# Designing a minibinder against a DUF971 domain-containing protein

Our target was a DUF971 domain-containing protein from Dadabacteria bacterium.

Target sequence: MSVDIIKFELLNKNVLSILWSDSHLSYILTKDLRNSCPCATCRTAKKGFKKSLPILPSESYNIINSERVGKYALQFKWEDGHRTGIFSYVLLKKLCTCIECQN

Starting binder sequence: SMSPKEKLRRLVRELRELRRKVKREKPKDAKEIINEIDALIEEIEMVLREAPEEEIDDKAVELYQEQLDQIKQKFKNQ

Predicted starting complex, target first:
Amino acid sequence: MSVDIIKFELLNKNVLSILWSDSHLSYILTKDLRNSCPCATCRTAKKGFKKSLPILPSESYNIINSERVGKYALQFKWEDGHRTGIFSYVLLKKLCTCIECQN
Amino acid sequence: SMSPKEKLRRLVRELRELRRKVKREKPKDAKEIINEIDALIEEIEMVLREAPEEEIDDKAVELYQEQLDQIKQKFKNQ
């Protein structure tokens, strides 16, 4: 019924791959992932800018650790210590760079 | 013992109380603090509405609690 994550891993420091239970394979840029962090601080920081994304230190884009949150999301810990974002499967699919997901 | 879902409801109640306090005390950064509170309430309430109960776990509660604690610290630093 619902689509689950079978496996997720960093292919390199810039790309997260996710294999879904329906056999779809997502590739997500870690920069896009960090810029889409849904935690309250990150969401409201975007509201304070004039449509441009903030410039973050390079360590803000490097994933140190990742974990499942229930059966509906992933959590990432970033090198800058940020870790509070809960990335739902819906959000992760929106960030997928494949042609089908971008369509 | 409280279920993860009940813990999330408690967090929303705490956030609403904090929101009232921020509105009363009118700290320098009140608008930013209120916006963060509202964003966190919105996310937690979406989870409460849409996630199956068995999929809500203590890890999500822990992460939302951490966000609440960060907001409290910003208010305290005013």
């Amino acid at each position: 019924m619902s689509v689950d994550i079978i496996k997720f891993e960093l292919l390199n420091k810039n790309v997260l791959s996710i294999l879904w239970s329906d056999s779809h394979l997502s590739y997500i840029l870690t920069k896009d992932l960090r810029n889409s962090c849904p935690c309250a601080t990150c969401r409201t920081a975007k509201k304070g800018f004039k449509k441009s994304l903030p410039i973050l230190p390079s360590e803000s884009y490097n994933i140190i650790n990742s974990e499942r949150v229930g059966k509906y999301a992933l959590q990432f810990k970033w090198e800058d210590g940020h870790r509070t974002g809960i990335f739902s499967y819906v959000l992760l699919k929106k960030l997928c760079t494949c042609i089908e997901c971008q369509n | 013992s409280m279920s993860p879902k009940e813990k999330l409801r408690r967090l929303v109640r705490e956030l609403r109380e904090l929101r009232r306090k921020v509105k009363r005390e009118k700290p320098k950064d009140a608008k930013e603090i209120i916006n963060e509170i509202d964003a966190l309430i919105e996310e937690i309430e979406m989870v409460l509405r849409e996630a199956p109960e068995e999929e809500i776990d203590d890890k999500a509660v822990e992460l939302y609690q951490e966000q609440l604690d960060q907001i409290k610290q910003k208010f305290k630093n005013q």

Every structure and binding outcome here was predicted by computer, and none was measured in an experiment.

## 1. D57N

The binder bearing D57N was predicted to stick to the target far less well than the starting sequence, our first working design. D57, in the loop before the binder's third helix, had hydrogen-bonded to the backbone of target G70. Asparagine keeps the size but drops the charge, and the variant had no reliable bound structure. Perhaps that bond needed a charged acceptor.

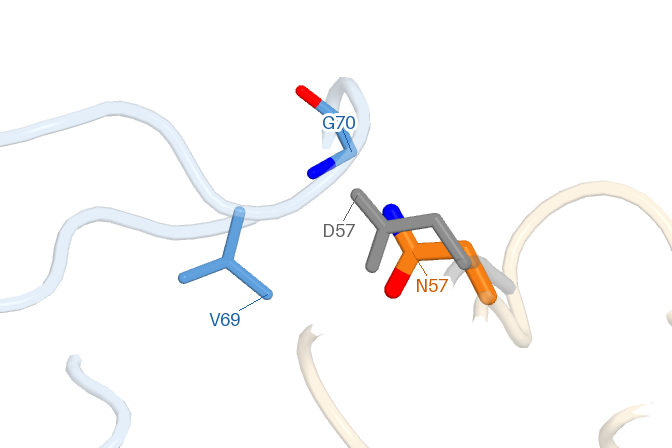
D57N is shown near target V69 and G70, with the old side chain gray, the new one orange and target residues blue. Here and below, any dashes link polar atoms that lie close in one sampled model; a bond that most other predictions lack is treated as absent in the text.

## 2. D57Y

Introducing D57Y sharply lowered the predicted affinity. This step traded the same loop aspartate for a large aromatic ring, and the binder could not be placed with confidence. Tyrosine was probably a poor stand-in for a short acid reaching the backbone of target G70.

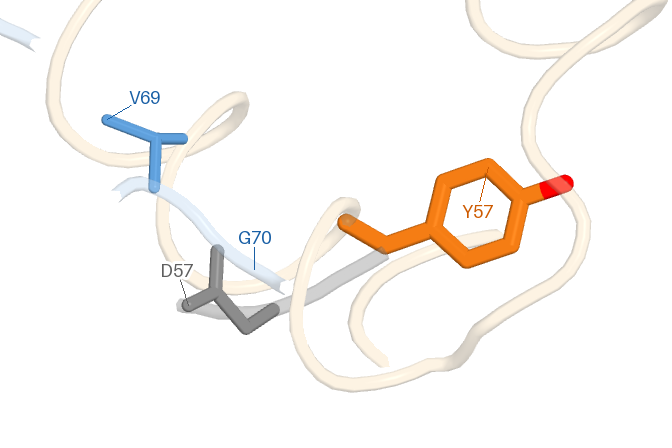
D57Y is overlaid on the earlier design's pose, beside target V69 and G70.

## 3. L40Y

With L40Y, computed affinity fell far below that of the working design. L40, in the binder's second helix, had only grazed target A40, and the tyrosine variant gave no dependable complex. So faint a contact hardly explains the loss, though the larger ring may have disturbed the binder's own packing.

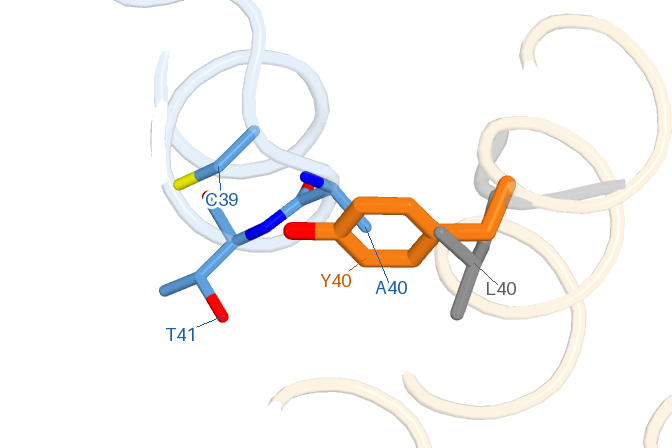
L40Y is overlaid on the earlier design's pose, near target C39, A40 and T41.

## 4. E66W

The E66W binder was expected to hold the target much more weakly than the working design. On the third helix, E66 had rested against target R83 and T84 and formed a salt bridge with R83. Tryptophan can stack on arginine but cannot balance its charge, which may be why no convincing binding mode emerged.

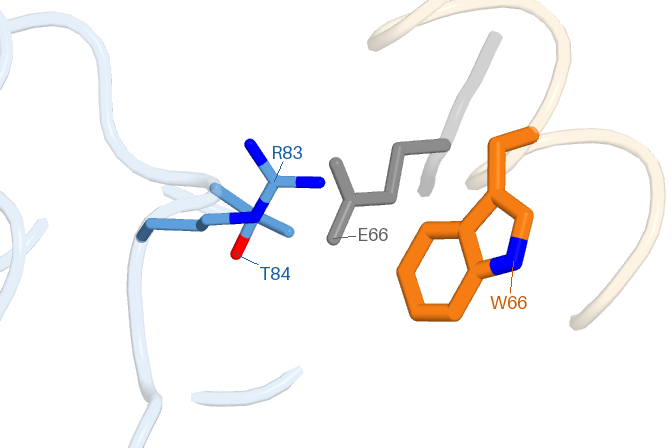
E66W is shown with target R83 and T84.

## 5. E43R

Putting E43R into the binder cut its modelled affinity severely. Binder E43, on the second helix, had formed a salt bridge with the target's R43. The replacement set one arginine opposite another, plausibly turning attraction into repulsion, and the binder's placement became uncertain.

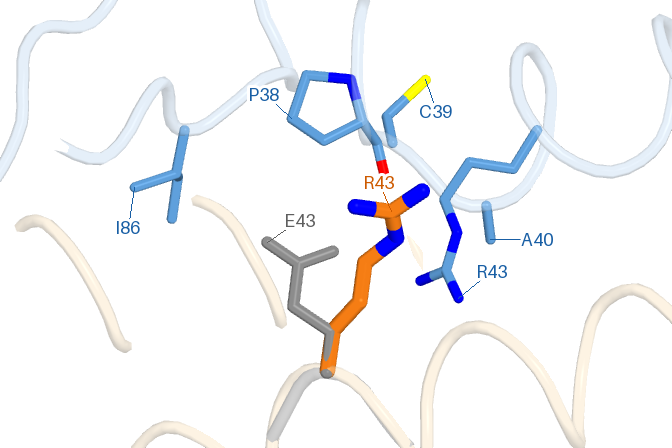
E43R is overlaid on the earlier design's pose, among target P38, C39, A40, R43 and I86.

## 6. Q70R

For Q70R, predicted affinity was greatly reduced relative to the working design. Q70, on the third helix, had only brushed target T41 and T84, and the variant yielded no trustworthy complex. Those light contacts tell us little, although an added positive charge might have been unwelcome on a surface carrying R43 and R83.

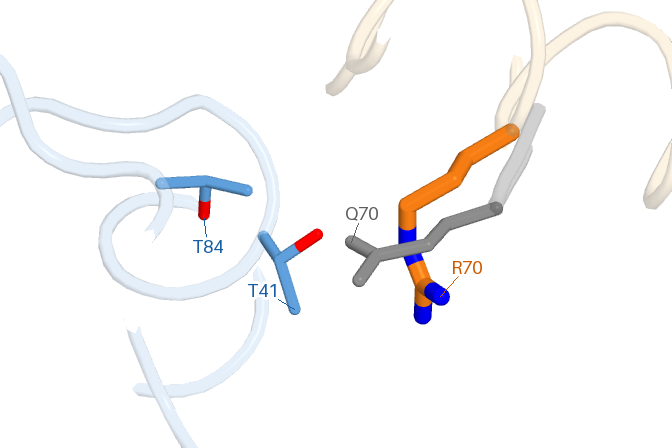
Q70R is shown with target T41 and T84.

## 7. E43V

The binder carrying E43V was predicted to bind far worse than the working design, with no settled position on the target. Valine cannot form the salt bridge to target R43, but neither does it repel arginine, so repulsion alone could not account for both results here. Losing the acid was the common factor, and valine's poor fit in helices may have added to it.

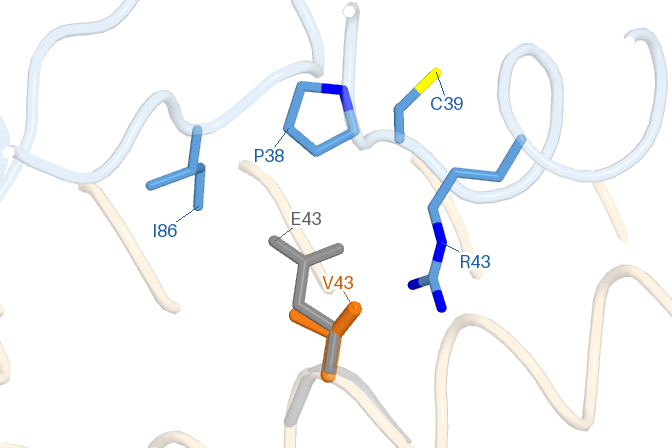
E43V is overlaid on the earlier design's pose, near target P38, C39, R43 and I86.

## 8. E36L

Introducing E36L lowered the expected affinity, though less drastically than the preceding replacements. From the second helix, E36 had lain against target A40 and T44 and hydrogen-bonded to T41. The variant's bound arrangement was uncertain. Leucine offers a greasy surface but no polar group, which probably suited this threonine-lined patch less well.

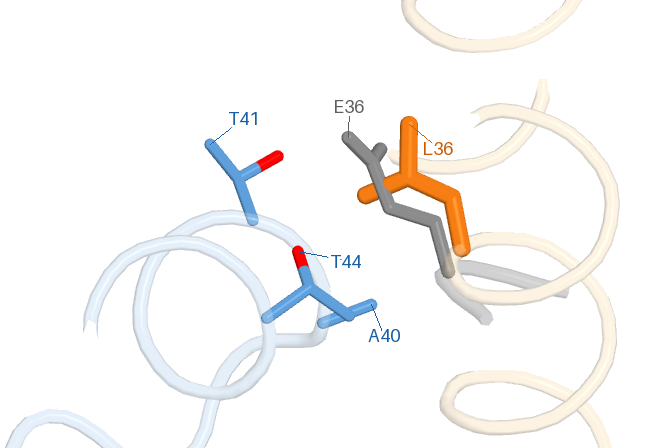
E36L is shown with target A40, T41 and T44.

## 9. D57R

With D57R, modelled affinity dropped far beneath that of the working design, and no reliable complex appeared. Arginine is long and positive, and its side chain cannot accept a hydrogen bond from the backbone of target G70. An amide, an aromatic ring and a base had now all fared badly, suggesting that this loop favored a short acid.

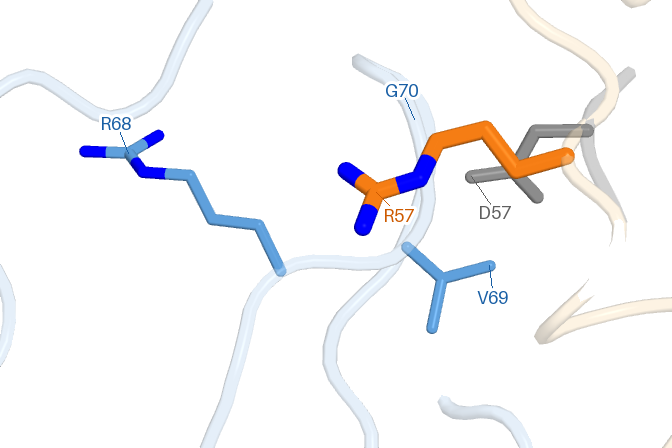
D57R is shown with target R68, V69 and G70.

## 10. E66Y

The binder bearing E66Y was computed to attach much more weakly than the working design. Like tryptophan, tyrosine removed the charge that had paired with target R83 and left the binding mode unresolved. The lost salt bridge was a likely cause, but with both replacements so large, crowding was possible too.

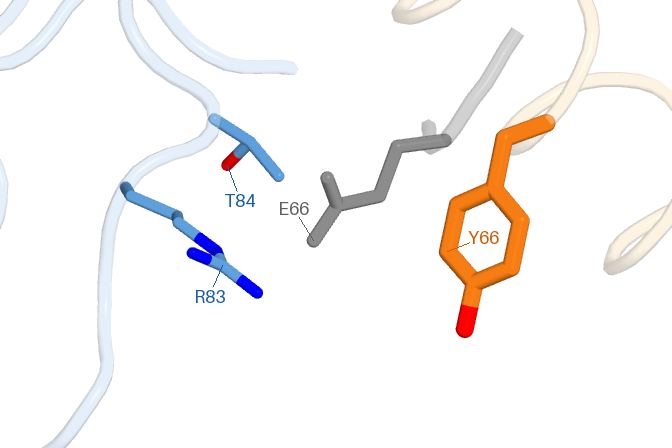
E66Y is shown with target R83 and T84.

## 11. A60V

Bringing in A60V caused a steep fall in predicted affinity. A60, early in the third helix, had made glancing contact with target V69, Y72 and I86. Valine might have filled out that hydrophobic patch, but the variant could not be positioned reliably. Its branched side chain may have crowded the site or strained the helix.

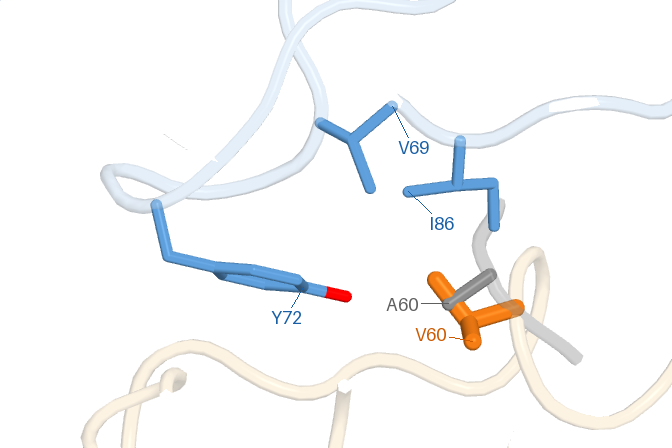
A60V is shown with target V69, Y72 and I86.

## 12. E42R

For E42R, computed affinity was far lower than for the working design. E42, on the second helix, had been another salt-bridge partner of target R43. With its charge reversed, no credible complex formed, consistent with the basic patch around target R43 and K47 preferring acids.

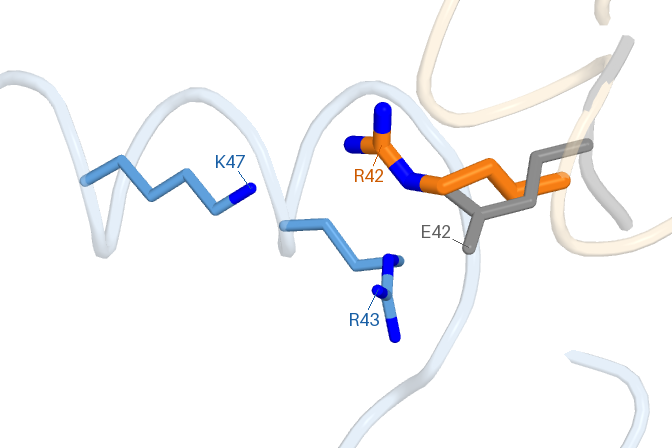
E42R is shown with target R43 and K47.

## 13. Y64L

The binder bearing Y64L was predicted to stick better than the working design, and it took over that role. On the third helix, leucine leaned against target I86 just as tyrosine had. Elsewhere, binder A51 and E55 gained contact with target Y72. Meanwhile, binder N35 lost contact with target T44, binder E36 its hydrogen bond to target T41, and binder E43 its salt bridge to target R43.

The smaller side chain may have let the binder settle differently. Evidently the E43 bridge was dispensable in this arrangement, so it may not have been the whole story in steps 5 and 7.

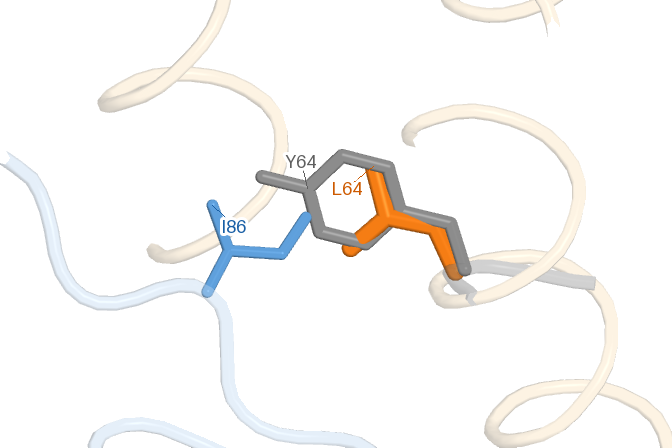
Y64L is shown with target I86.

## 14. A39D

Adding A39D to the Y64L binder raised its predicted affinity, giving us a new working design with both replacements. A39, in the second helix, had touched target A40 and made a backbone hydrogen bond with target R43. Aspartate kept these, lay against R43, formed salt bridges with R43 and K47, and hydrogen-bonded to T44.

Nearby, binder E32 met target F49, and binder N35 returned to target T44, now with a hydrogen bond. The gain probably came from placing a short acid within reach of the target's positive side chains.

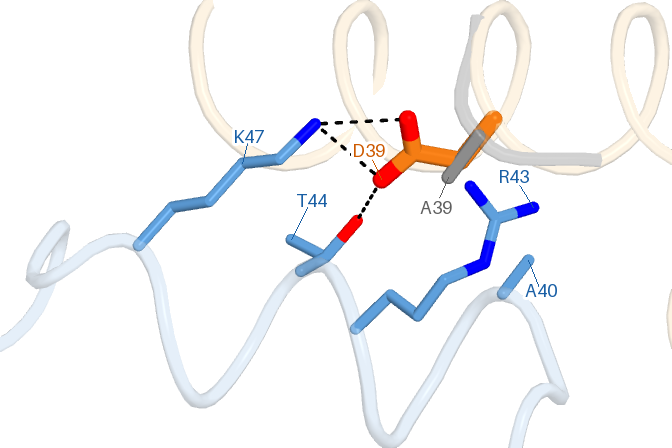
A39D is shown with target A40, R43, T44 and K47.

## 15. L40Y

With L40Y added to the Y64L+A39D binder, expected affinity fell far below that of the working design. As in step 3, leucine had only skimmed target A40, and tyrosine left the complex poorly defined. The new contacts next door had not made the ring any more tolerable.

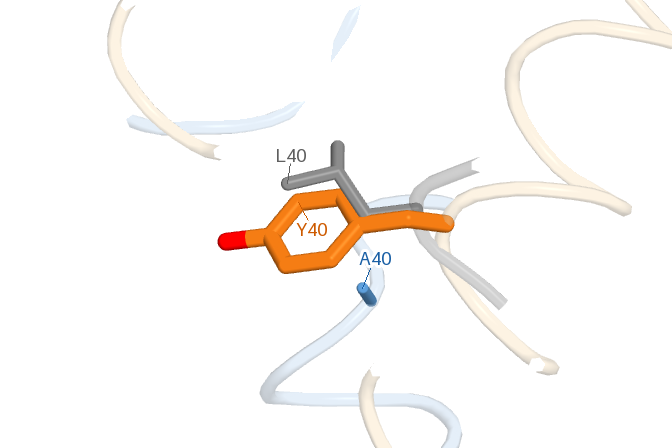
L40Y is shown with target A40.

## 16. E54Q

The binder carrying E54Q was predicted to hold the target about as well as the working design, which we kept unchanged. Position 54 sat in the loop between the second and third helices, and neither glutamate nor glutamine made lasting contact with the target. This charge apparently mattered little, presumably because it had no partner across the interface.

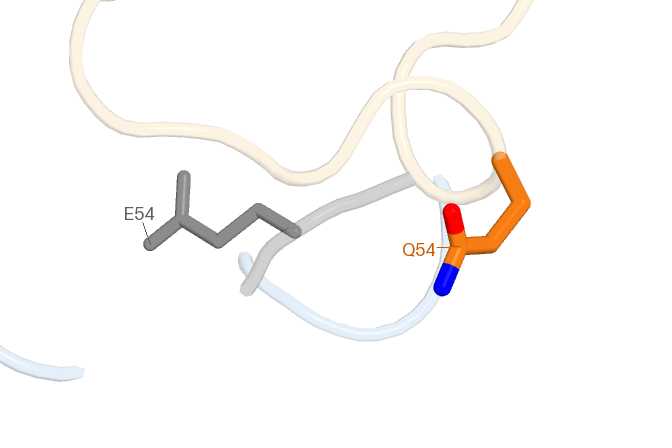
E54Q is shown with the old binder overlaid on the new pose and no target residue near enough to draw.

## 17. L40I

Introducing L40I greatly lowered the modelled affinity. Isoleucine made fuller contact with target A40 than leucine had, and binder K59 gained contact with target V69, while binder E36 stopped resting on target T41. These shifts did not readily explain so large a drop. Since tyrosine had also fared badly, leucine's particular shape may have mattered for seating the second helix.

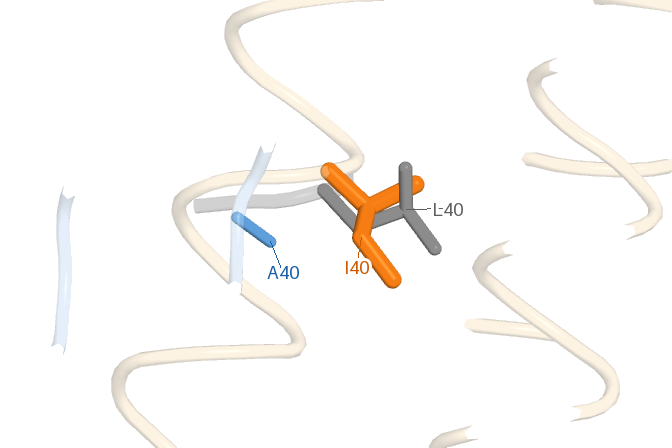
L40I is shown with target A40.

## 18. Q67E

With Q67E, predicted affinity rose above that of the working design, and the replacement was kept. On the third helix, Q67 had nestled against target C39 and T84 and hydrogen-bonded to the backbones of target A40 and T84. Glutamate preserved all but the bond to T84, and binder E55 gained a hydrogen bond to the backbone of target K71. A charged acceptor may have held the A40 backbone more firmly, though the contacts alone did not settle this.

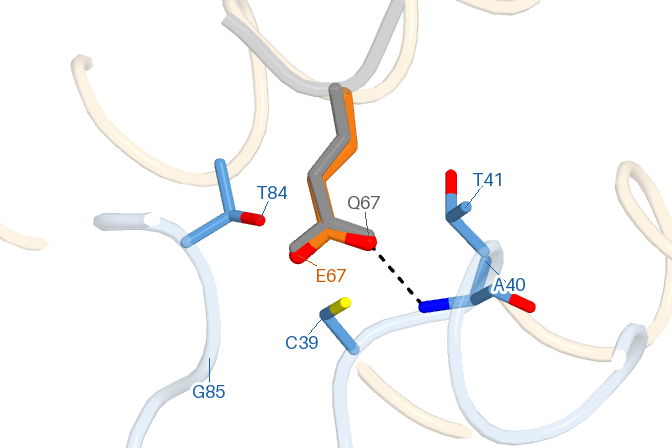
Q67E is shown with target C39, A40, T41, T84 and G85.

## What this target wants from a binder

The best design overall carried A39D+Y64L+Q67E. It was predicted to bind far better than the starting sequence, with a confidently modelled interface.

Final binder sequence: SMSPKEKLRRLVRELRELRRKVKREKPKDAKEIINEIDDLIEEIEMVLREAPEEEIDDKAVELLQEELDQIKQKFKNQ

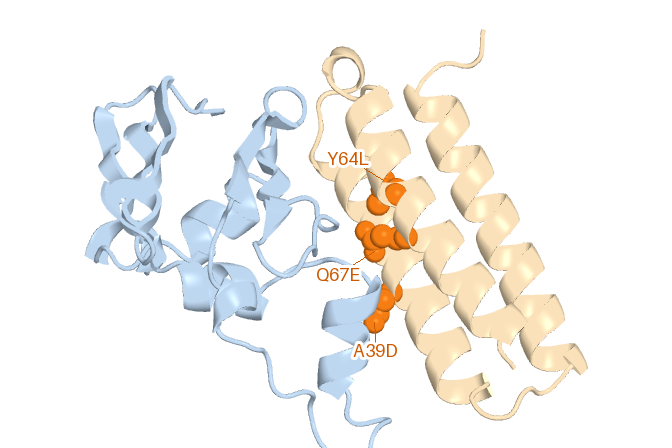
The final complex is shown with the target pale blue, the binder pale orange and the side chains that differ from the start as orange spheres.

The predictions favored acids placed where the target offered a partner. On the binder's second helix, D39 paired with target R43 and K47, and E42 with R43. Polar N35 and E36 engaged target T44, with E36 again bonding to T41. On the third helix, E66 paired with target R83, and E67 bonded to the backbone of target A40.

They also favored moderately sized hydrophobic side chains against target I86, supplied by binder L63 and L64. Other contacts were never tested by replacement: binder V47, A51 and E55 against target Y72, binder K31 and E32 against target F49, and binder K59 in a salt bridge with the target's own E67.

The predictions disfavored arginine at binder positions 42, 43, 57 and 70, aromatic rings at 40, 57 and 66, leucine at 36, and beta-branched side chains at 40, 43 and 60. Even asparagine was a poor substitute for D57. Finally, they favored keeping L40, E43, D57, A60 and Q70, although none was among the final design's main contacts, so a residue with little visible role at the interface was not necessarily free to change.